The starting design was an antibody Fv modelled against archaeal ribonuclease P protein component 4. Every structure and outcome here was computed, and none of these antibodies was made or assayed.

Target sequence: MTRRQKKKWIKEIARQQIERLFELAEMVSRTRPLLSDRYIHLAKRIGMRNRVRIPTHLKRRMCKHCGKYLIPGRTCRVRLNGTCVVVTCLACNKQTRYPYYRRQNPPNDRIKHQNRTP

Starting design: VH: EVQLVESGAEVKKPGSSVKVSCKASGYTDDIYFFHWVRQAPGQGLEWMGGIINLPSTAYYAQKFQGRVTITADESTSTAYMELSSLRSEDTAVYYCARRLLEIPFVLDVWGQGTTVTVSS VL: QSALTQPASVSGSLGQSVTISCTGTSSDIGAYEPLSWYQQHPGKAPNLMIYETKRSSGVSNRFSGSKSGNTASLTISGLQAEDEADYYCSSSLLFSNVVFGGGTKLTVL

Folding the sequences together gives this model.
């Protein structure tokens, strides 16, 4: 195995670890929300160490400002604002906006459309 | 200061099972990320498997898959390793060791070891 | 057996330096670069010495770790009689295999 092939393999292993950590964070999110934050923090560190980007669908499960694991209705609020999904982190009160196509609501496991109070 | 105290030495017959315990004292984290490593007389270190307890998930070396069961009990701060269908080549010292979640690539605290002798 | 290759033994005289190498030769998943070094005296549990290139708490600055290419190295300077032990390199992943090298017996002459 060449040095370049070994680096690609190590990065693939890092991606698998990141995905596993997000899975664990989800599994404990209701009972141990602080532990979910610890798993996400480790996933970020692994990504930085190995120069591996966290996939966009996983990255949306965490607050990009404060790093909290986002649980709609508990740690974040999700609203539809015309052409955007607006996610408000309830820990730091900062917002992230995601554009979407006007066909149907995106199939997103973690972020739900909320048409309720602010 | 964290200490890992393992159960006492055991003498077993071939075909039987052994269950070794590892009790953590001075431990303030509710995550038990522990591993089991054995060492046959005059031999090197051999990883058997590990566990993280929240959520409860155990991982096994392929060599031991099907013969080893690793569990943890948060209420007693104790991890367990059970090895079945014992053979004479399973005679070894069995160590438990801690892996920290935030520094997950090292085994920083080790138990004193449990000698298991399988006499044929 | 091991994806990490170490010399079986090394020796050095009191006050000298020795280097123990650890090379990833693996076909096994996830065990291509050493991450840590352990010292084991006879009859005792292993003790963490080096994590990548950092010394563990309480470890003498006579111990240093380095890495070049596929090879990690543990260097022990100013050899003392107490340094006579077995030394293991290790590589591991978060939720899978922990791999140990075969071990190196250090003899202090």
């Amino acid at each position: 195995m060449t040095r370049r092939q070994k680096k690609k393999w190590i990065k693939e292993i890092a991606r698998q670890q990141i995905e596993r950590l997000f899975e664990l964070a989800e599994m404990v999110s209701r009972t141990r929300p602080l532990l979910s934050d610890r798993y996400i923090h480790l996933a970020k560190r692994i990504g930085m160490r190995n120069r591996v980007r966290i996939p966009t669908h996983l990255k949306r499960r965490m607050c990009k400002h404060c790093g909290k694991y986002l649980i709609p209705g508990r740690t974040c609020r999700v609203r539809l604002n015309g052409t955007c999904v607006v996610v408000t982190c309830l820990a730091c009160n900062k917002q992230t906006r995601y554009p979407y196509y006007r066909r149907q609501n995106p199939p997103n496991d973690r972020i739900k459309h909320q048409n309720r109070t602010p | 200061e964290v200490q890992l105290v393992e159960s006492g030495a055991e003498v077993k017959k071939p075909g039987s099972s052994v269950k070794v315990s590892c009790k953590a004292s001075g431990y303030t984290d509710d995550i038990y990320f522990f591993h089991w490593v054995r060492q046959a007389p005059g031999q090197g270190l051999e990883w058997m498997g590990g566990i993280i307890n929240l959520p409860s998930t155990a991982y096994y070396a392929q060599k031991f898959q099907g013969r080893v069961t690793i569990t943890a009990d948060e209420s007693t701060s104790t991890a367990y390793m059970e090895l079945s269908s014992l053979r004479s080549e399973d005679t070894a010292v069995y160590y438990c060791a801690r892996r920290l979640l935030e520094i997950p690539f090292v085994l920083d605290v080790w138990g004193q070891g449990t000698t298991v002798t399988v006499s044929s | 057996q091991s994806a990490l290759t170490q010399p079986a033994s090394v020796s050095g005289s009191l006050g000298q330096s020795v280097t123990i190498s650890c090379t990833g030769t693996s076909s096994d998943i996830g065990a291509y670069e050493p991450l840590s070094w352990y010292q084991q005296h006879p009859g005792k549990a292993p003790n963490l010495m080096i994590y990548e290139t950092k010394r563990s708490s309480g470890v003498s600055n006579r111990f240093s770790g380095s890495k070049s290419g596929n090879t990690a190295s543990l260097t022990i300077s100013g050899l003392q009689a107490e340094d006579e032990a077995d030394y293991y390199c290790s590589s591991s992943l978060l939720f899978s295999n922990v791999v140990f090298g075969g071990g190196t017996k250090l003899t202090v002459l």

HC and LC mark the antibody's heavy and light chains, and residues with neither label belong to the target. Numbering is sequential along each chain.

The Fv lay across a helical surface that mixed nonpolar side chains with arginines. At the center, LC L94 packed against Q17, L21 and L42, LC F95 against R20, L21 and L24, and HC L101 against R38, Y39 and L42. HC L54 and HC P55 extended this patch toward L35 and V28. Around it, salt bridges joined HC D29 and HC E102 to R38, HC E74 to R32, and LC E52 to R49. This design was the initial reference, the running best on which each mutant was built and against which it was judged.

The first mutant combined HC F105I with LC Y32R. HC F105 had grazed Q17 and R49, while LC Y32 had rested on W9. Predicted binding was far weaker, and no reliable pose emerged. Replacing an aromatic ring with a positive charge near such a basic surface may have hurt, but the changes were not separated.

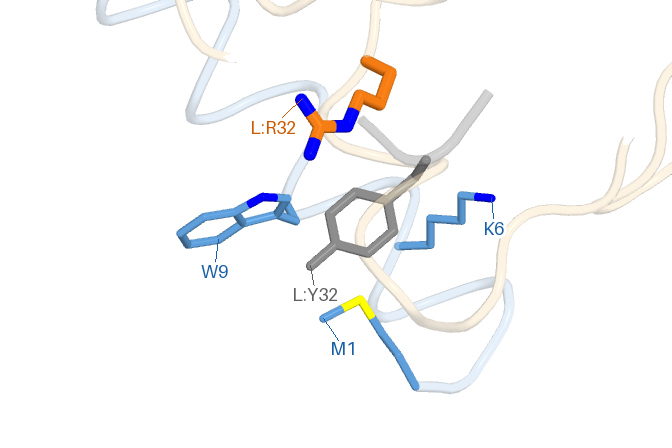
LC Y32R, overlaid on the reference pose, with the old side chain gray, the new one orange, and target M1, K6 and W9 blue. In every panel, a dashed line is a polar contact in that particular model; the text counts only contacts that most of the models share.

Next came HC T57V, LC I29V and LC P34G. The threonine had brushed R20 and the isoleucine W9, while the proline had no steady partner. Predicted binding was essentially unchanged, and the reference stayed. HC V57 lightly met R20, L24 and M27, and LC V29 still brushed W9. Elsewhere, LC E33 gained packing on R49 as HC P104 lost L42, perhaps an even trade.

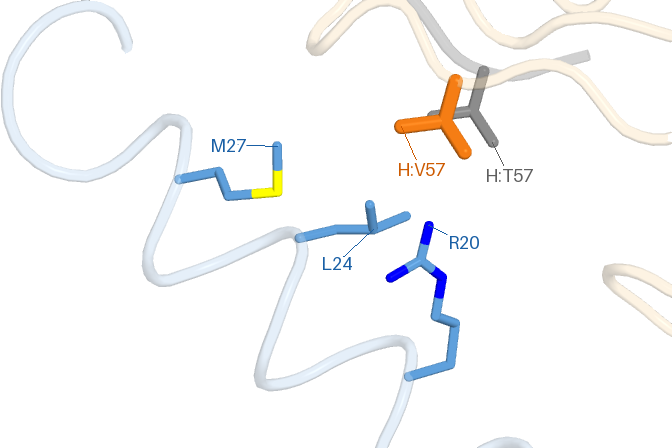
HC T57V beside target R20, L24 and M27.

HC I103E and LC E33L altered a residue with no lasting target contact and one that skimmed I10, respectively. This mutant ranked better and became the reference. HC E103 just reached R45 and LC L33 still skimmed I10, while hydrogen bonds from HC Y59 to R20 and LC N70 to K6 disappeared. Placing an acid near arginine and a leucine near isoleucine plausibly matched the local chemistry, though either change could have carried the gain.

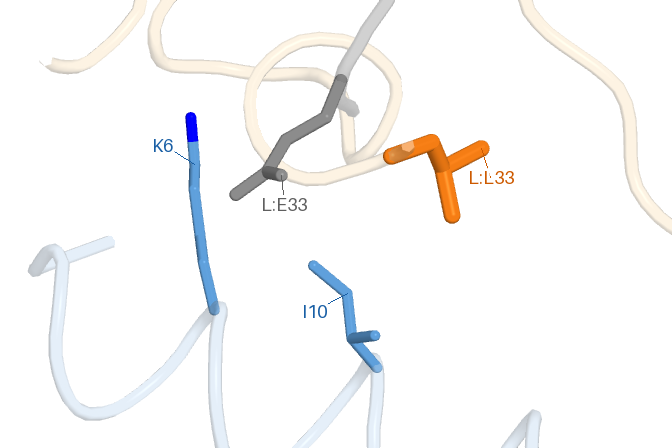
LC E33L beside target K6 and I10.

On that background, HC I52V was combined with LC P34G and LC K54T. HC I52 had packed against Y39, LC P34 had grazed R49, and LC K54 had no regular partner. Predicted affinity fell, and the changes were dropped. HC V52 only brushed Y39, and neither new LC residue engaged the target. HC F105 lost its packing on I46, LC L93 lost I13, and LC L94 lost its backbone hydrogen bond to Q17, suggesting a shift across several loops.

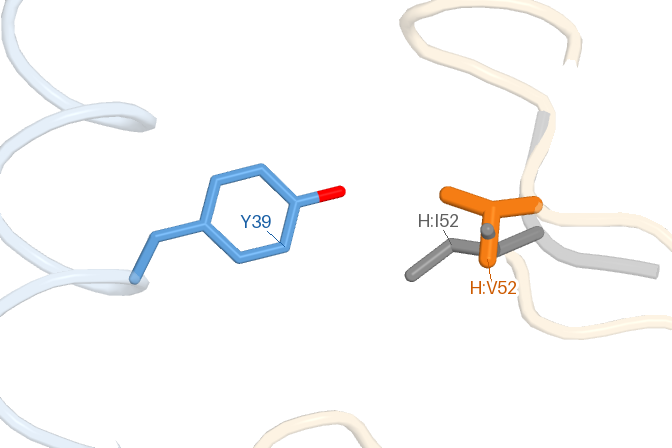
HC I52V beside target Y39.

Another mutant carried HC L101W, LC I29F and LC F95E. In the reference, HC L101 lay against R38 and Y39, LC I29 against W9, I10 and I13, and LC F95 against R20, L21 and L24. It ranked far worse and could not be placed with confidence. The larger rings may have crowded their sites, and burying glutamate against leucines is generally costly.

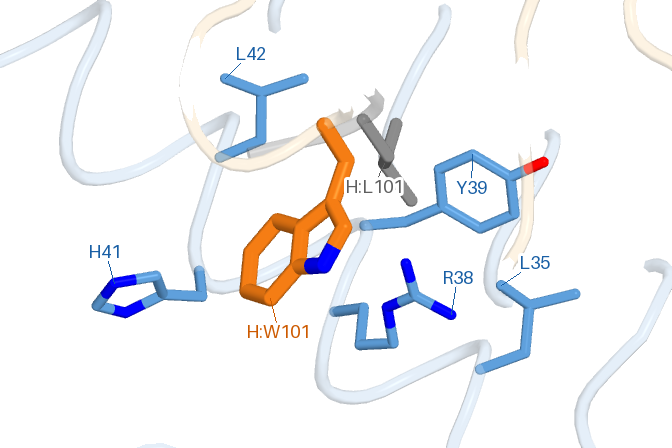
HC L101W, overlaid on the reference pose, with target L35, R38, Y39, H41 and L42.

HC L101F, LC P34N and LC F95T replaced the leucine on R38 and Y39, the proline near R49, and the ring covering R20, L21 and L24. Predicted binding was sharply reduced, with no dependable pose to inspect. Disturbed central packing seemed likely, but HC L101 and LC F95 had again changed together, leaving their separate roles unresolved.

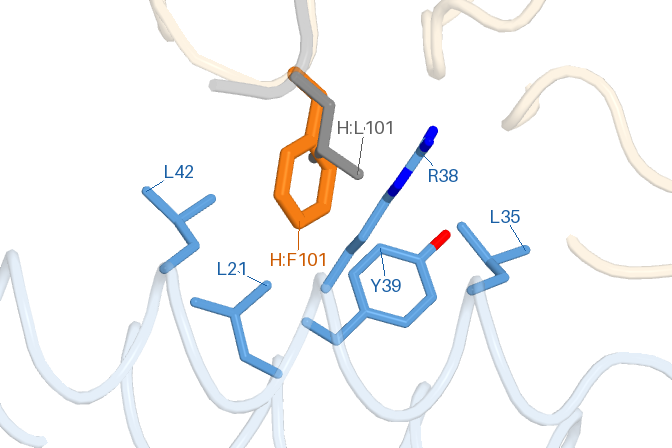
HC L101F among target L21, L35, R38, Y39 and L42.

LC I29V and LC L93A shortened side chains along one helix, where the isoleucine had contacted W9, I10 and I13, and the leucine I13. The mutant ranked about level with the reference and was not adopted. LC V29 kept W9, while LC A93 only grazed I13 and Q17. Close packing around I10 and I13 therefore appeared dispensable in this setting.

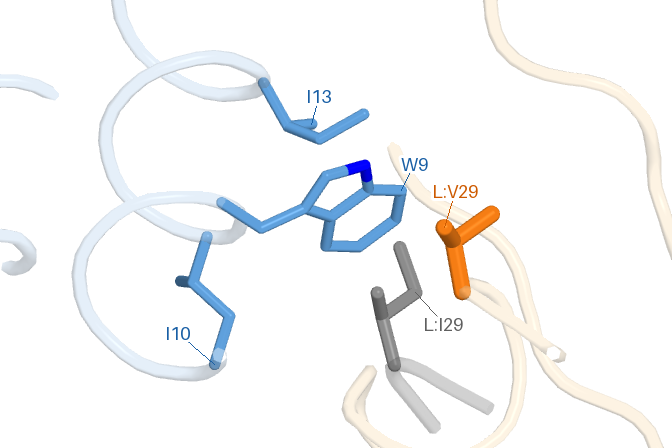
LC I29V beside target W9, I10 and I13.

HC L54V was then joined by LC P34D and LC E52Y. HC L54 had packed on L35 and hydrogen-bonded to Y39 through its backbone, while LC P34 had skimmed R49, the salt-bridge partner of LC E52. The mutant was expected to be a weaker binder. HC V54 preserved the leucine's contacts and added R32. LC Y52 made no steady contact, and LC D34 took over the bridge to R49. The relocated bridge may have been a poor substitute, although no mutant isolated it.

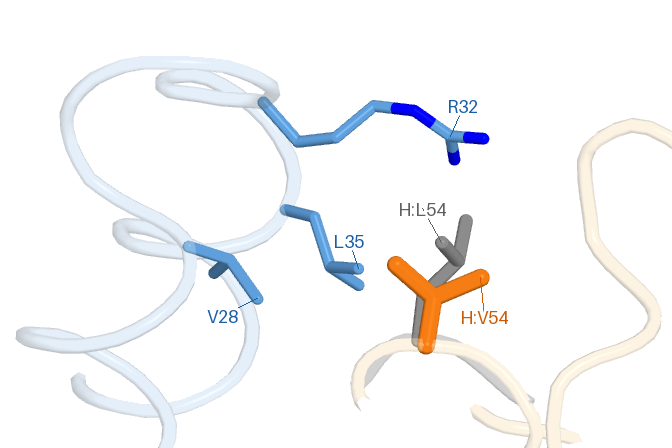
HC L54V beside target V28, R32 and L35.

HC L54I and LC L33I exchanged leucines for their isomer, one on L35 and Y39 and the other at the edge of I10. Predicted affinity held roughly steady, so the reference remained. HC I54 retained L35 and the backbone bond to Y39 while adding R32, and LC I33 just touched I10. Both sites seemed to tolerate different branching, as might be expected where a contact is light or partly made by backbone.

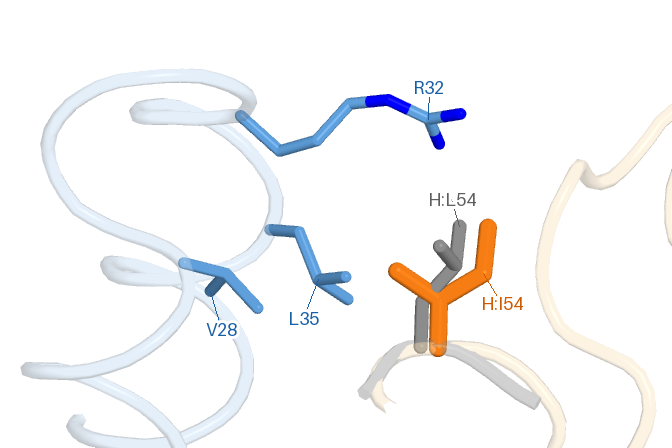
HC L54I beside target V28, R32 and L35.

The next mutant held HC I31E, HC E103Q and LC L94Q. HC I31 had leaned on L35, and HC E103 had brushed R45. LC L94 had packed against Q17, L21 and L42, with its backbone bonded to Q17. Predicted affinity fell steeply, and the pose was too uncertain to interpret. Polar groups at formerly hydrophobic contacts were a plausible cause, possibly compounded by removing the charge near R45.

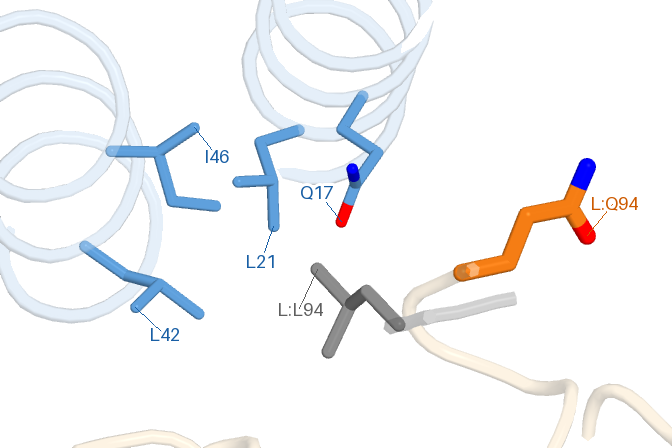
LC L94Q, overlaid on the reference pose, with target Q17, L21, L42 and I46.

HC V106A was paired with LC I29V. The valine had no consistent target contact, whereas the isoleucine had covered W9, I10 and I13. This pair ranked far worse. LC V29 packed on K6 and W9, and LC F95 gained Q17, none of which explained the drop. Since LC I29V had been tolerated in other combinations, suspicion fell on HC V106A, which may have removed internal support for the third HC loop.

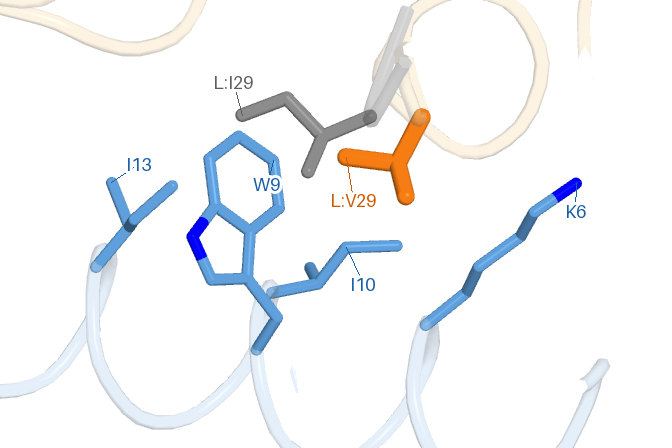
LC I29V among target K6, W9, I10 and I13.

LC D28Q, LC P34Y and LC F95T came together. The aspartate had lacked a stable partner, the proline had grazed R49, and the phenylalanine had covered R20, L21 and L24. Predicted binding was weaker. Even so, LC Q28 packed on W9, LC Y34 packed on R49, and LC T95 hydrogen-bonded to Q17. HC L101 regained L42 and LC N70 regained K6, while LC I29 lost W9. The added contacts may not have repaid the loss of the aromatic ring over L21 and L24.

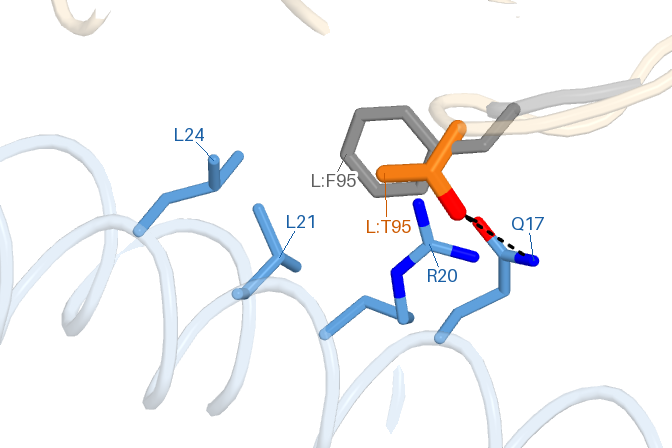
LC F95T among target Q17, R20, L21 and L24.

HC P55N, LC S27R and LC L94Y followed. HC P55 had nestled against L24, M27 and V28, LC S27 had no persistent contact, and LC L94 had engaged Q17, L21 and L42. The result was expected to be a much weaker binder and yielded no trustworthy pose. Losing the rigid proline, crowding the leucine's site or adding positive charge could each have contributed.

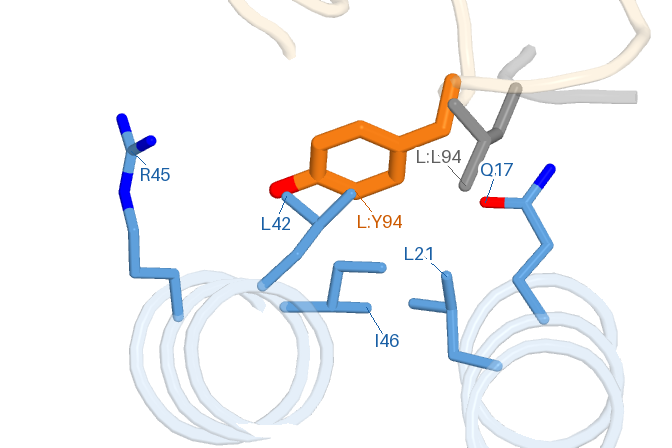
LC L94Y among target Q17, L21, L42, R45 and I46.

HC F33S was combined with HC I52V and LC I29V. HC F33 had made no steady target contact, HC I52 had rested on Y39, and LC I29 on W9, I10 and I13. Predicted binding improved, making this the reference. HC S33 also stayed off the target, HC V52 skimmed L24 and Y39, and LC V29 kept W9. Nearby, HC D30 replaced HC D29 in the bridge to R38, HC Y32 gained Y39, HC L54 gained R32, and HC I31 left L35. Both valines had appeared before without a gain, so the serine may have let the first HC loop resettle, perhaps helped by the smaller HC V52. It was never tried alone.

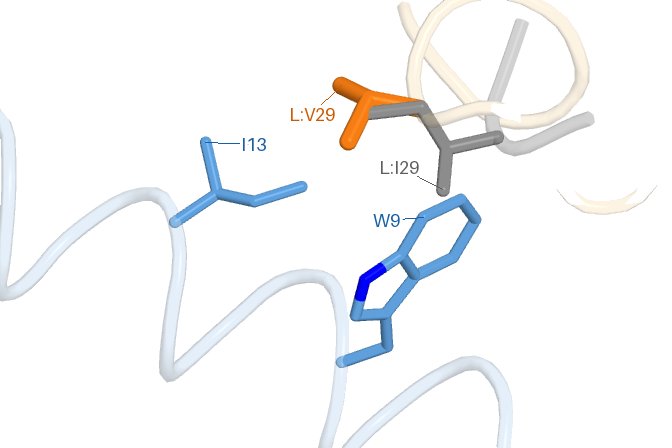
LC I29V beside target W9 and I13, with the earlier binder overlaid on the mutant's pose.

That mutant was the best design overall, carrying HC F33S, HC I52V, HC I103E, LC I29V and LC E33L. It ranked better than the start, and its interface, predicted with moderate confidence, included a salt bridge from HC E103 to R45.

Final design: VH: EVQLVESGAEVKKPGSSVKVSCKASGYTDDIYSFHWVRQAPGQGLEWMGGIVNLPSTAYYAQKFQGRVTITADESTSTAYMELSSLRSEDTAVYYCARRLLEEPFVLDVWGQGTTVTVSS VL: QSALTQPASVSGSLGQSVTISCTGTSSDVGAYLPLSWYQQHPGKAPNLMIYETKRSSGVSNRFSGSKSGNTASLTISGLQAEDEADYYCSSSLLFSNVVFGGGTKLTVL

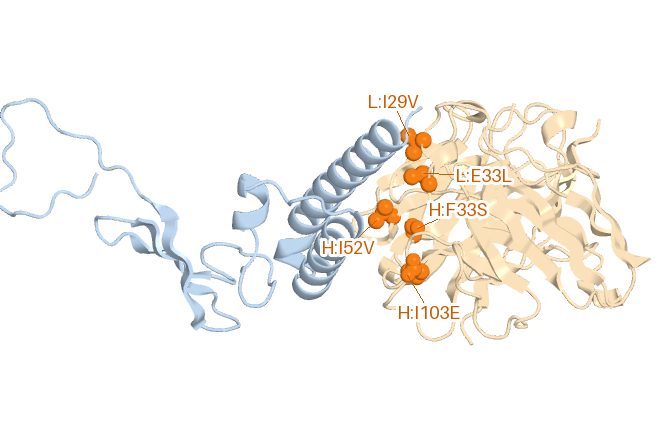
The final complex, with the target pale blue, the binder pale orange, and side chains that differ from the start as orange spheres.

The predictions favored a hydrophobic center: leucine at LC 94 against Q17 and L21, phenylalanine at LC 95 over R20, L21 and L24, leucine at HC 101 against R38 and Y39, and proline at HC 55 against L24, M27 and V28. Around it, they favored acids facing arginines, with HC D30 at R38, HC E74 at R32, HC E103 at R45 and LC E52 at R49. Similar aliphatic side chains were tolerated at HC 54, LC 29 and LC 33.

Because every mutant combined changes, these preferences remained inferences. The predictions argued against polar or bulkier replacements in the center, new arginines in the first LC loop, and moving the acid that met R49. They also suggested care with residues off the interface, since shrinking HC V106 accompanied a large predicted loss, whereas shrinking HC F33 accompanied a predicted gain.